A bare phenylalanine was the most distinctive feature of this site. It lay on a helix of the target among leucines, a lysine and several polar side chains, so a binder had to cover a greasy patch and satisfy polar neighbors at once. The target was Prp, the ribosomal processing cysteine protease of an Erysipelothrix species, a bacterial enzyme that trims a ribosomal protein; the chain shown may be only one domain. The binder was an 84-residue minibinder with four helices.

Target sequence: MISVIFNKQDDKFVSMTVTGHANFDDLGEDVVCAGVSSIIFGALNGFDELAKDNFDIVVTENLITVNVLESVCISDKLLSFVHLQLKTVEQQYSDNIGITIMEV

Starting binder sequence: MTPAERREARRQIEGLVERFRENLAEFLGEGDDPELLLAFARAFMRSPAAKEILRRAAERSALAGMPPEFFEAVVRLLEEAVRQ

Modelled complex:
Amino acid sequence: MISVIFNKQDDKFVSMTVTGHANFDDLGEDVVCAGVSSIIFGALNGFDELAKDNFDIVVTENLITVNVLESVCISDKLLSFVHLQLKTVEQQYSDNIGITIMEV
Amino acid sequence: MTPAERREARRQIEGLVERFRENLAEFLGEGDDPELLLAFARAFMRSPAAKEILRRAAERSALAGMPPEFFEAVVRLLEEAVRQ
Repeated sequence: MISVIFNKQDDKFVSMTVTGHANFDDLGEDVVCAGVSSIIFGALNGFDELAKDNFDIVVTENLITVNVLESVCISDKLLSFVHLQLKTVEQQYSDNIGITIMEV
Repeated sequence: MTPAERREARRQIEGLVERFRENLAEFLGEGDDPELLLAFARAFMRSPAAKEILRRAAERSALAGMPPEFFEAVVRLLEEAVRQ
């Protein structure tokens, strides 16, 4: 199961944390996990190419974190889109991915 | 997998892919900086890591008896969403 935690502050997304099997080594053993992982790495590529100075990204074997460095409207829109894509998967495959929003 | 189960799995996948496309269209229609949003969507859809993940899943699904067209459809839709 992949676990994704989004933190919100003042009604804006400020972080995304992914735990579980959201890495390359889990490819093909779980179809839904592969789809979720592709969404996450697609998002990381977008953050890195277009808003590198506004996100702090750490990728390890068991943990991916994205932290917003300056909470502005555009960073909230980007994280909201990623949340929507992941939520779309969770709605049909809730046994494979869990998404939590926390107010901080 | 029975033929009926395969048809239902395909329907669920196609529905999921269509919802992804709808979410993308909605995202691109929002906001004060449409050029940045479009550039992000293109970078999101063209991620080499995401493509490799889906490619490996398609290979393993063929060996595991899963319908390989699921992964191919997802990759194709992601690539097409970057186009106009």

The phenylalanine is the target's Phe81. In the starting design, four binder residues packed against it: Leu24 and Phe27 on helix 1, and Phe40 and Phe44 on helix 2. Polar contacts lay around this core, including hydrogen bonds from binder Asn23 to target Gln85 and Thr88.

Every verdict on binding below rests on a computed judgment of the interface, and the structures are modelled too; nothing was measured. Each round altered the working design, the best found so far.

### Round 1: position 70

The substitution was histidine in place of Phe70, on helix 4 of the binder. The variant was predicted to bind worse, and the working design stayed as it was. Neither side chain held a steady contact with the target. Elsewhere, Leu16 and Phe20 on helix 1 lost their packing on target Thr88, while Asp32 gained a salt bridge with target Lys77. These mixed changes do not clearly explain the result.

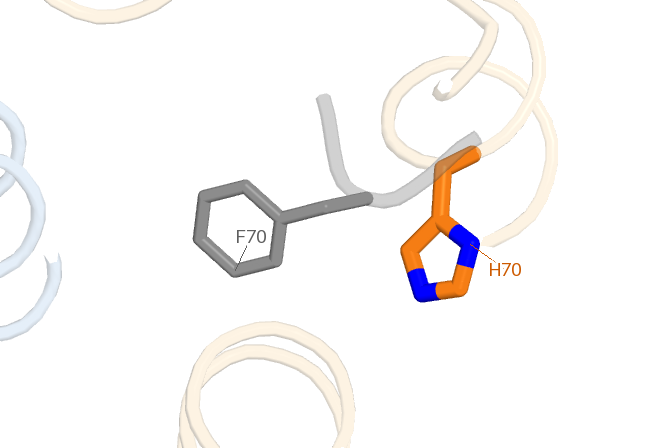
Histidine in place of Phe70, with the old side chain gray, the new one orange and the old binder laid onto the new pose; target residues are blue in these close-ups, but none is near enough to be drawn here. These views use one predicted model apiece and draw its polar contacts as dashes; the text goes by what most predictions agree on, which may be fewer bonds.

### Round 2: position 71

Next came glutamine in place of Phe71, the neighboring helix 4 residue. This too was predicted to bind worse and was not kept. Phe71 had packed on target Val31; Gln71 made no steady contact. Losing a nonpolar contact to a polar side chain probably hurt, although the salt bridge between binder Glu30 and target Lys77 also disappeared.

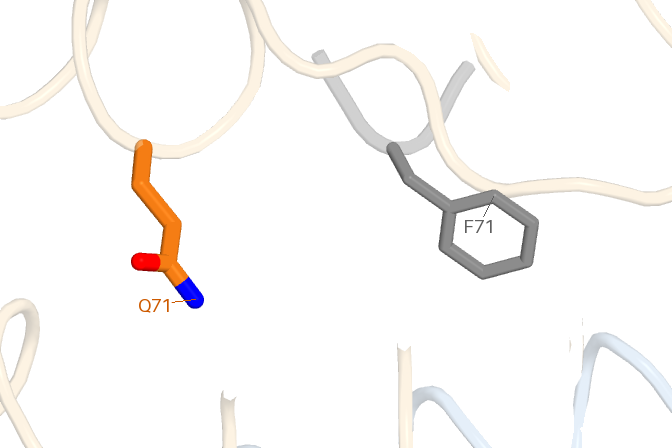
Glutamine in place of Phe71, with the old binder laid onto the new pose and no target residue near enough to be drawn.

### Round 3: positions 19 and 44

Two substitutions were made together: leucine in place of Arg19 on helix 1, and glutamine in place of Phe44 on helix 2. The pair was predicted to bind far better and became the working design. Leu19 rested only lightly near target Thr88, Gln91 and Gln92. Phe44 had packed on Ile39, Gly42, Ala43 and Phe81; Gln44 kept Gly42 and Ala43, and its side chain hydrogen-bonded to the backbone of Ile39 and to Gln85. The backbones of binder Gln12 and Leu16 also gained hydrogen bonds to target Gln92. Glutamine's polarity plausibly suited this spot, but the two changes were never tested apart.

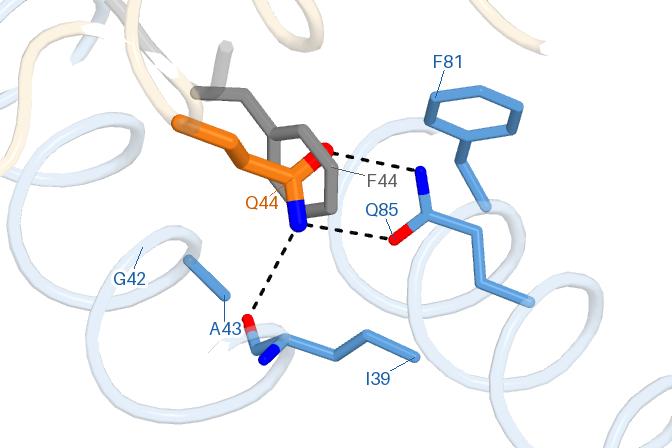
Glutamine in place of Phe44, with target Ile39, Gly42, Ala43, Phe81 and Gln85.

### Round 4: position 39

Glycine in place of Ala39, on helix 2, left predicted binding about the same, so the working design was unchanged. Ala39 had packed on target Leu50, and Gly39 only grazed it. The alanine offered little surface to begin with, which may be why trimming it mattered so little.

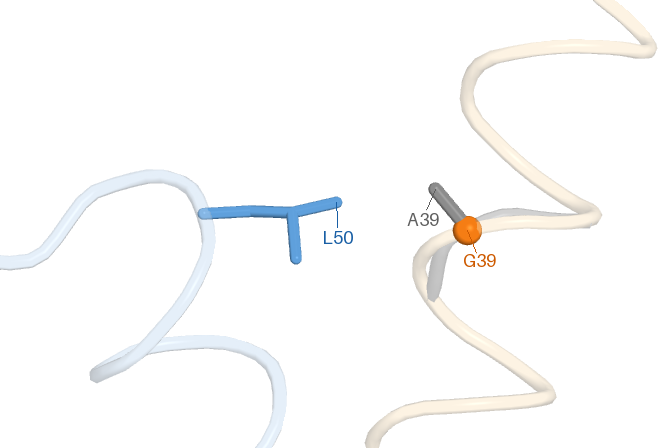
Glycine in place of Ala39, with target Leu50.

### Round 5: positions 37 and 67

This round combined alanine in place of Leu37, on helix 2, with arginine in place of Pro67, on helix 4. Together they were predicted to bind worse and were set aside. Ala37 still packed on target Phe81, as Leu37 had. Pro67 had packed on Val31 and Gly35, whereas Arg67 sat loosely near Val32, Gly35 and Tyr93. A charged side chain may be a poor exchange for that nonpolar contact, but the pair leaves the blame unassigned.

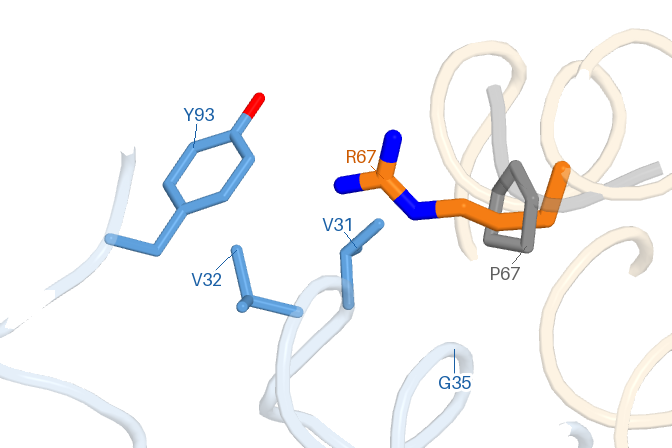
Arginine in place of Pro67, with target Val31, Val32, Gly35 and Tyr93.

### Round 6: position 12

Phenylalanine in place of Gln12, near the start of helix 1, was predicted to bind worse. The working design kept its glutamine. Gln12 had hydrogen-bonded to target Tyr93 and, through its backbone, to Gln92. Phe12 packed on Val32 and Tyr93 but made neither hydrogen bond, and the backbone bond from Leu16 to Gln92 went as well. The added nonpolar packing apparently did not repay those polar losses.

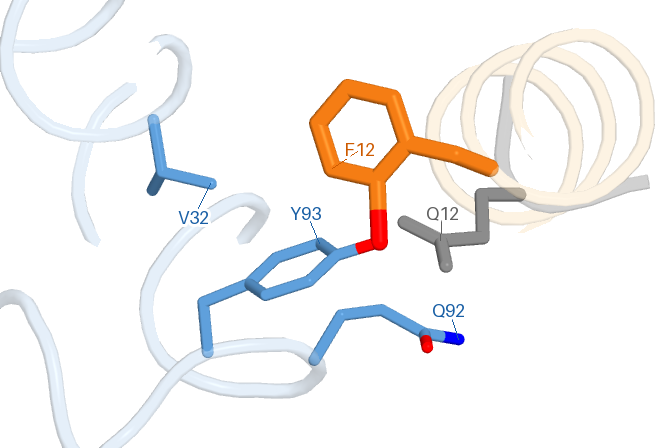
Phenylalanine in place of Gln12, with target Val32, Gln92 and Tyr93.

### Round 7: position 40

With valine in place of Phe40, at the center of helix 2, predicted binding was essentially unchanged, and the substitution was not carried forward. Phe40 had packed on seven target residues: Ala43, Gly46, Phe47, Leu50, Leu78, Phe81 and Val82. Val40 kept Leu50, Leu78 and Phe81. A smaller nonpolar side chain seems to have been enough here.

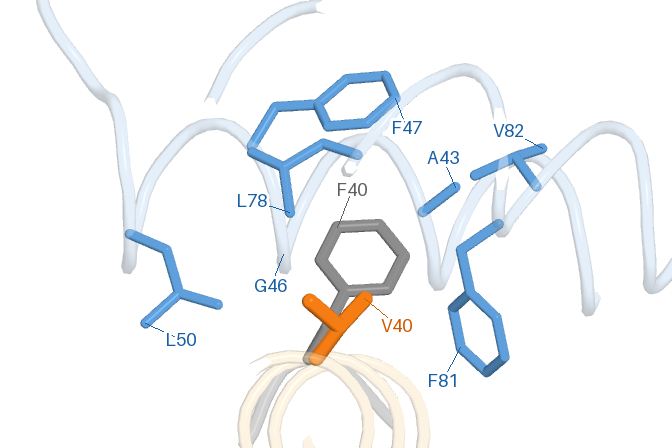
Valine in place of Phe40, with target Ala43, Gly46, Phe47, Leu50, Leu78, Phe81 and Val82.

### Round 8: positions 24 and 71

Lysine in place of Leu24, on helix 1, was paired with tyrosine in place of Phe71, on helix 4. The double variant was predicted to bind far worse, and the working design stood. Leu24 had lain lightly against target Phe81 and Leu84; Lys24 had no steady contact. Phe71, which by now packed on Ser38 and Ile39, gave way to a tyrosine whose side chain hydrogen-bonded to the backbone of Ser38. A charged lysine probably fits poorly beside greasy Phe81 and Leu84, though the tyrosine's share is unknown.

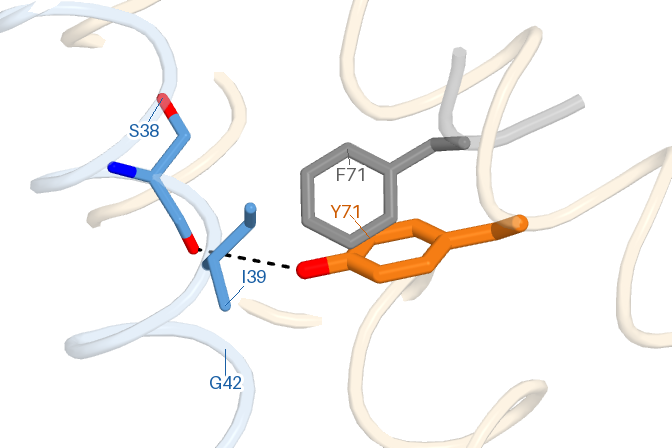
Tyrosine in place of Phe71, with target Ser38, Ile39 and Gly42.

### Round 9: position 47

Tyrosine took the place of Ser47, in the loop between helices 2 and 3. Predicted binding became far worse, so serine remained. The Ser47 side chain had hydrogen-bonded to the backbone of target Phe41, and the residue packed on Asn45. Tyr47 packed on Phe41 and Gly42 instead, while the hydrogen bonds of Gln12 and Leu16 at the far end of the interface were lost. The likeliest problem is bulk where a small polar residue had fitted.

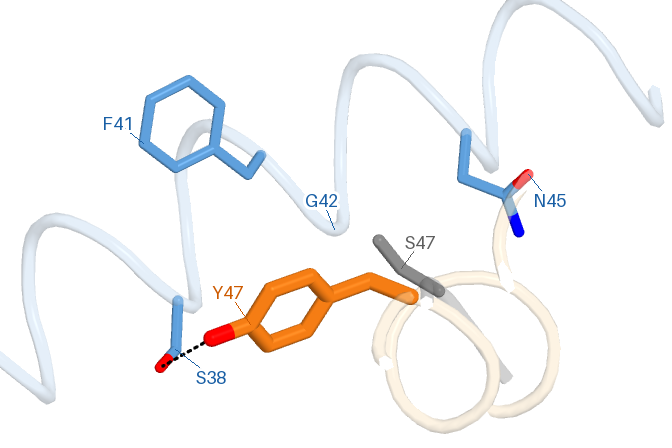
Tyrosine in place of Ser47, with target Ser38, Phe41, Gly42 and Asn45.

### Round 10: position 47 again

The same loop position then received phenylalanine in place of Ser47. It was again predicted to bind far worse, and the working design did not change. Phe47 only skimmed target Asn45 and made no hydrogen bond to Phe41; Gln12 again lost its bonds to Gln92 and Tyr93. With or without a hydroxyl group, a large aromatic ring appears unsuited to this place.

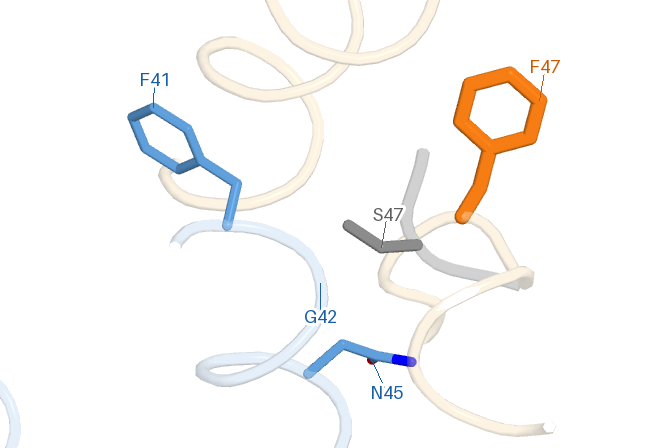
Phenylalanine in place of Ser47, with target Phe41, Gly42 and Asn45.

### Round 11: position 32

Asparagine in place of Asp32, in the loop between helices 1 and 2, was predicted to bind better and was adopted into the working design. Asp32 had made no steady contact, whereas Asn32 packed on target Lys77 and hydrogen-bonded to it. Asparagine's polar side chain can serve a lysine without carrying a charge. Still, charge alone would have favored the aspartate, so the reason for the gain remains uncertain.

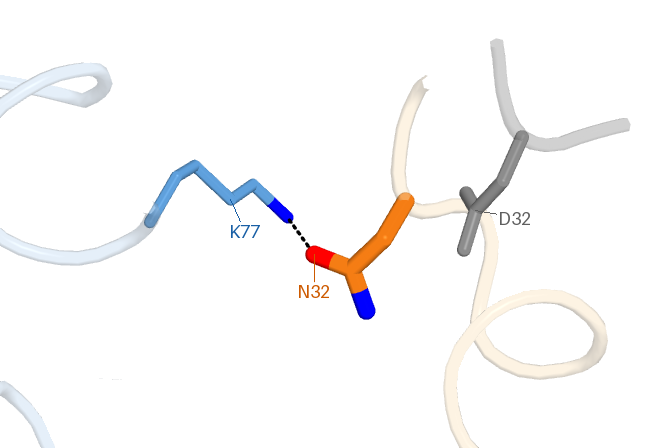
Asparagine in place of Asp32, with target Lys77.

### Round 12: positions 12 and 37

Glutamate in place of Gln12 was joined by proline in place of Leu37. The two together were predicted to bind about as well as the working design, which was retained. Glu12 preserved the hydrogen bonds to target Gln92 and Tyr93, and Pro37 still packed on Phe81. Keeping those contacts may account for the small effect, even though Asn32 lost its hydrogen bond to Lys77.

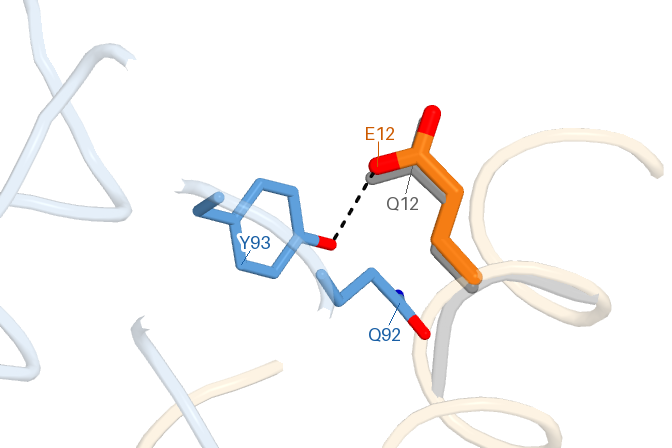
Glutamate in place of Gln12, with target Gln92 and Tyr93.

### Round 13: positions 50 and 63

Here leucine in place of Ala50, on helix 3, accompanied alanine in place of Leu63, on helix 4. The combination was predicted to bind worse and was dropped. Leu50 packed on target Ser38, just as Ala50 had. Leu63 had packed on Val31, but Ala63 scarcely reached it. The smaller side chain's lost nonpolar contact may have contributed, but neither substitution was tested alone.

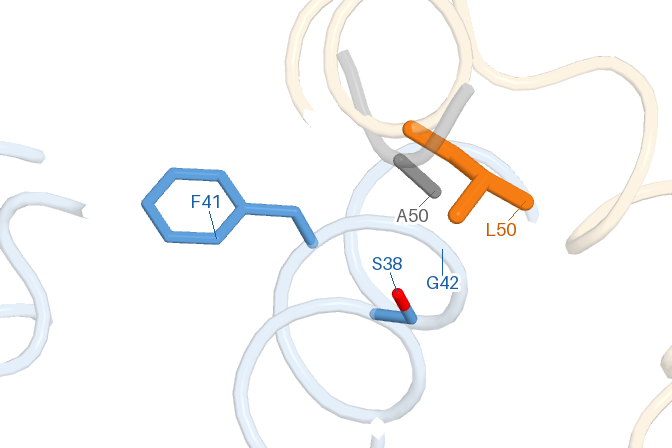
Leucine in place of Ala50, with target Ser38, Phe41 and Gly42.

### Round 14: position 71 again

Tryptophan in place of Phe71 made no real difference to predicted binding, and phenylalanine was kept. Trp71 held the packing on target Ile39 but not on Ser38, while binder Arg60 gained a salt bridge with Asp25. Another large aromatic side chain could evidently cover Ile39 in the model.

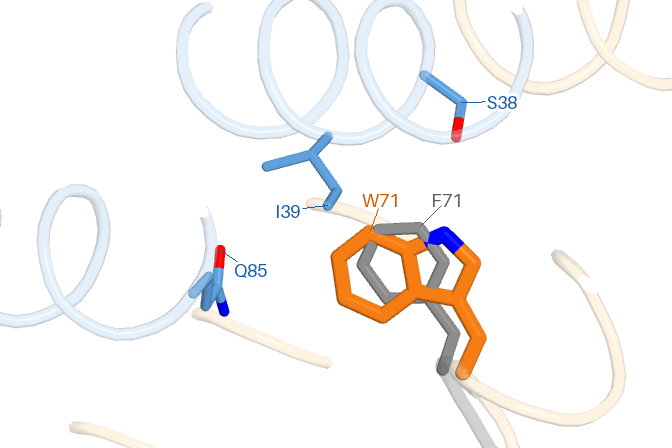
Tryptophan in place of Phe71, with target Ser38, Ile39 and Gln85.

### Round 15: position 20

Tyrosine in place of Phe20, on helix 1, was predicted to bind worse, leaving the working design intact. Phe20 had packed on target Phe81 and Leu84. Tyr20 kept Leu84, added Gln85 and Thr88, and hydrogen-bonded through its side chain to the backbone of Gln85, but it lost Phe81. The more polar ring's new bond perhaps did not offset that missing aromatic contact.

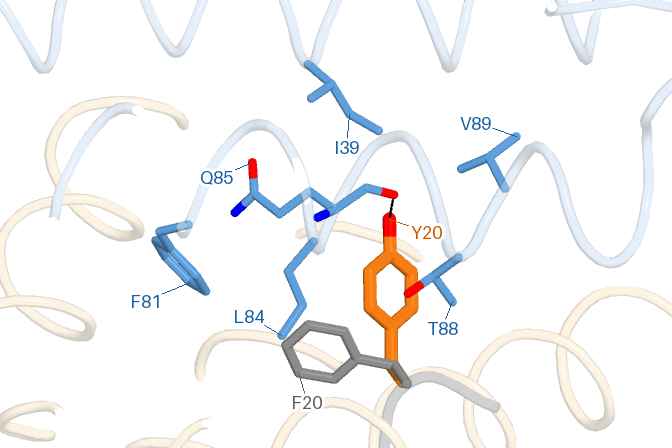
Tyrosine in place of Phe20, with target Ile39, Phe81, Leu84, Gln85, Thr88 and Val89.

### Round 16: position 60

Histidine in place of Arg60, on helix 3, gave a predicted affinity much like that of the working design, which stayed in place. Arg60 had packed on target Phe24 and Gly28; His60 kept only Gly28. The model seems to ask little of this side chain beyond modest contact.

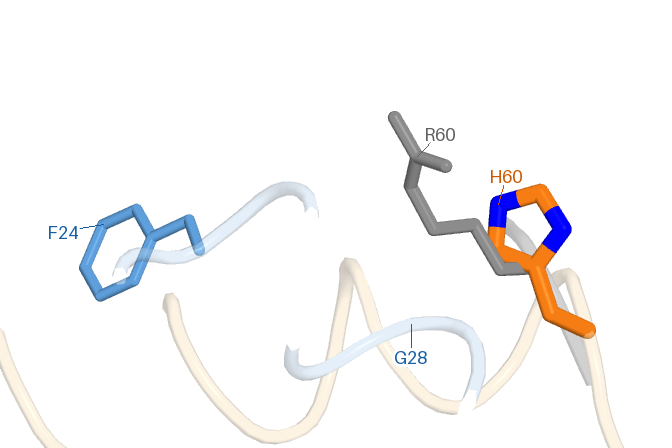
Histidine in place of Arg60, with target Phe24 and Gly28.

### Round 17: position 41

Phenylalanine in place of Ala41, on helix 2, was predicted to bind better and entered the working design. Ala41 had merely brushed target Phe81. Phe41 packed on both Phe81 and Gln85, and the larger aromatic surface against Phe81 is the probable source of the gain.

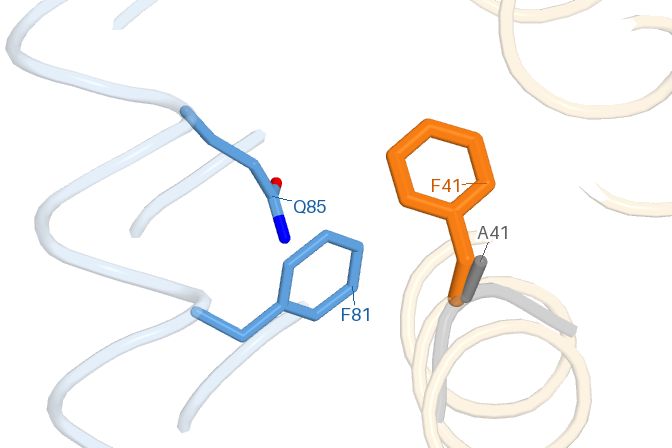
Phenylalanine in place of Ala41, with target Phe81 and Gln85.

### The final design

The variant from round 17 was the best overall. It carried four substitutions, Leu19, Asn32, Phe41 and Gln44, and was predicted to bind far better than the starting design. Whether it binds in reality is unknown.

Final binder sequence: MTPAERREARRQIEGLVELFRENLAEFLGEGNDPELLLAFFRAQMRSPAAKEILRRAAERSALAGMPPEFFEAVVRLLEEAVRQ

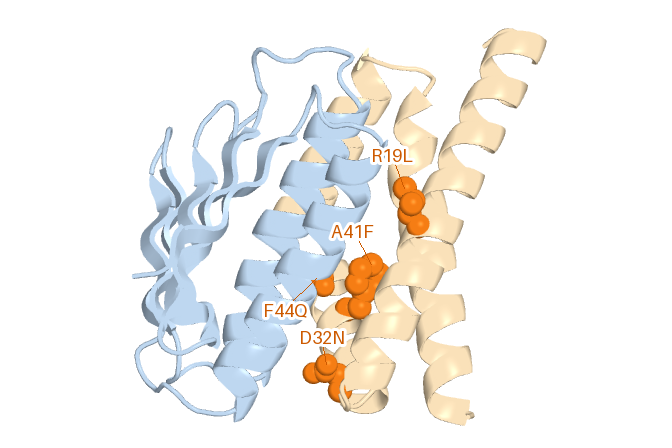
The whole final complex, with the target pale blue, the binder pale orange and the side chains that differ from the start shown as orange spheres.

### What this target wants from a binder

The predictions favor nonpolar cover over target Phe81. Phenylalanine at binder position 41 helped, and phenylalanine at 20 was preferred to tyrosine. Position 40 needs a nonpolar side chain but tolerated valine as well as phenylalanine. At 71, phenylalanine or tryptophan served, while glutamine did worse; tyrosine was tried only alongside Lys24, so its effect is open. Charge at position 24 is best treated with caution for the same reason.

Polar contacts should surround that core. Position 12 favors a side chain that keeps the hydrogen bonds to target Gln92 and Tyr93: glutamine did, and glutamate did when paired with Pro37, but phenylalanine did not. Position 47 favors small, polar serine, and bulky aromatics there are the clearest thing to avoid. Asparagine at 32 is favored near Lys77, though its hydrogen bond may not be essential. Glutamine at 44 looks well matched to Ile39's backbone and Gln85, but it arrived with Leu19, so the credit remains shared.

Positions 39 and 60 appear forgiving. The losses at 67 and 63 hint that nonpolar contact near Val31 is worth keeping, a tentative lesson because both came from paired substitutions.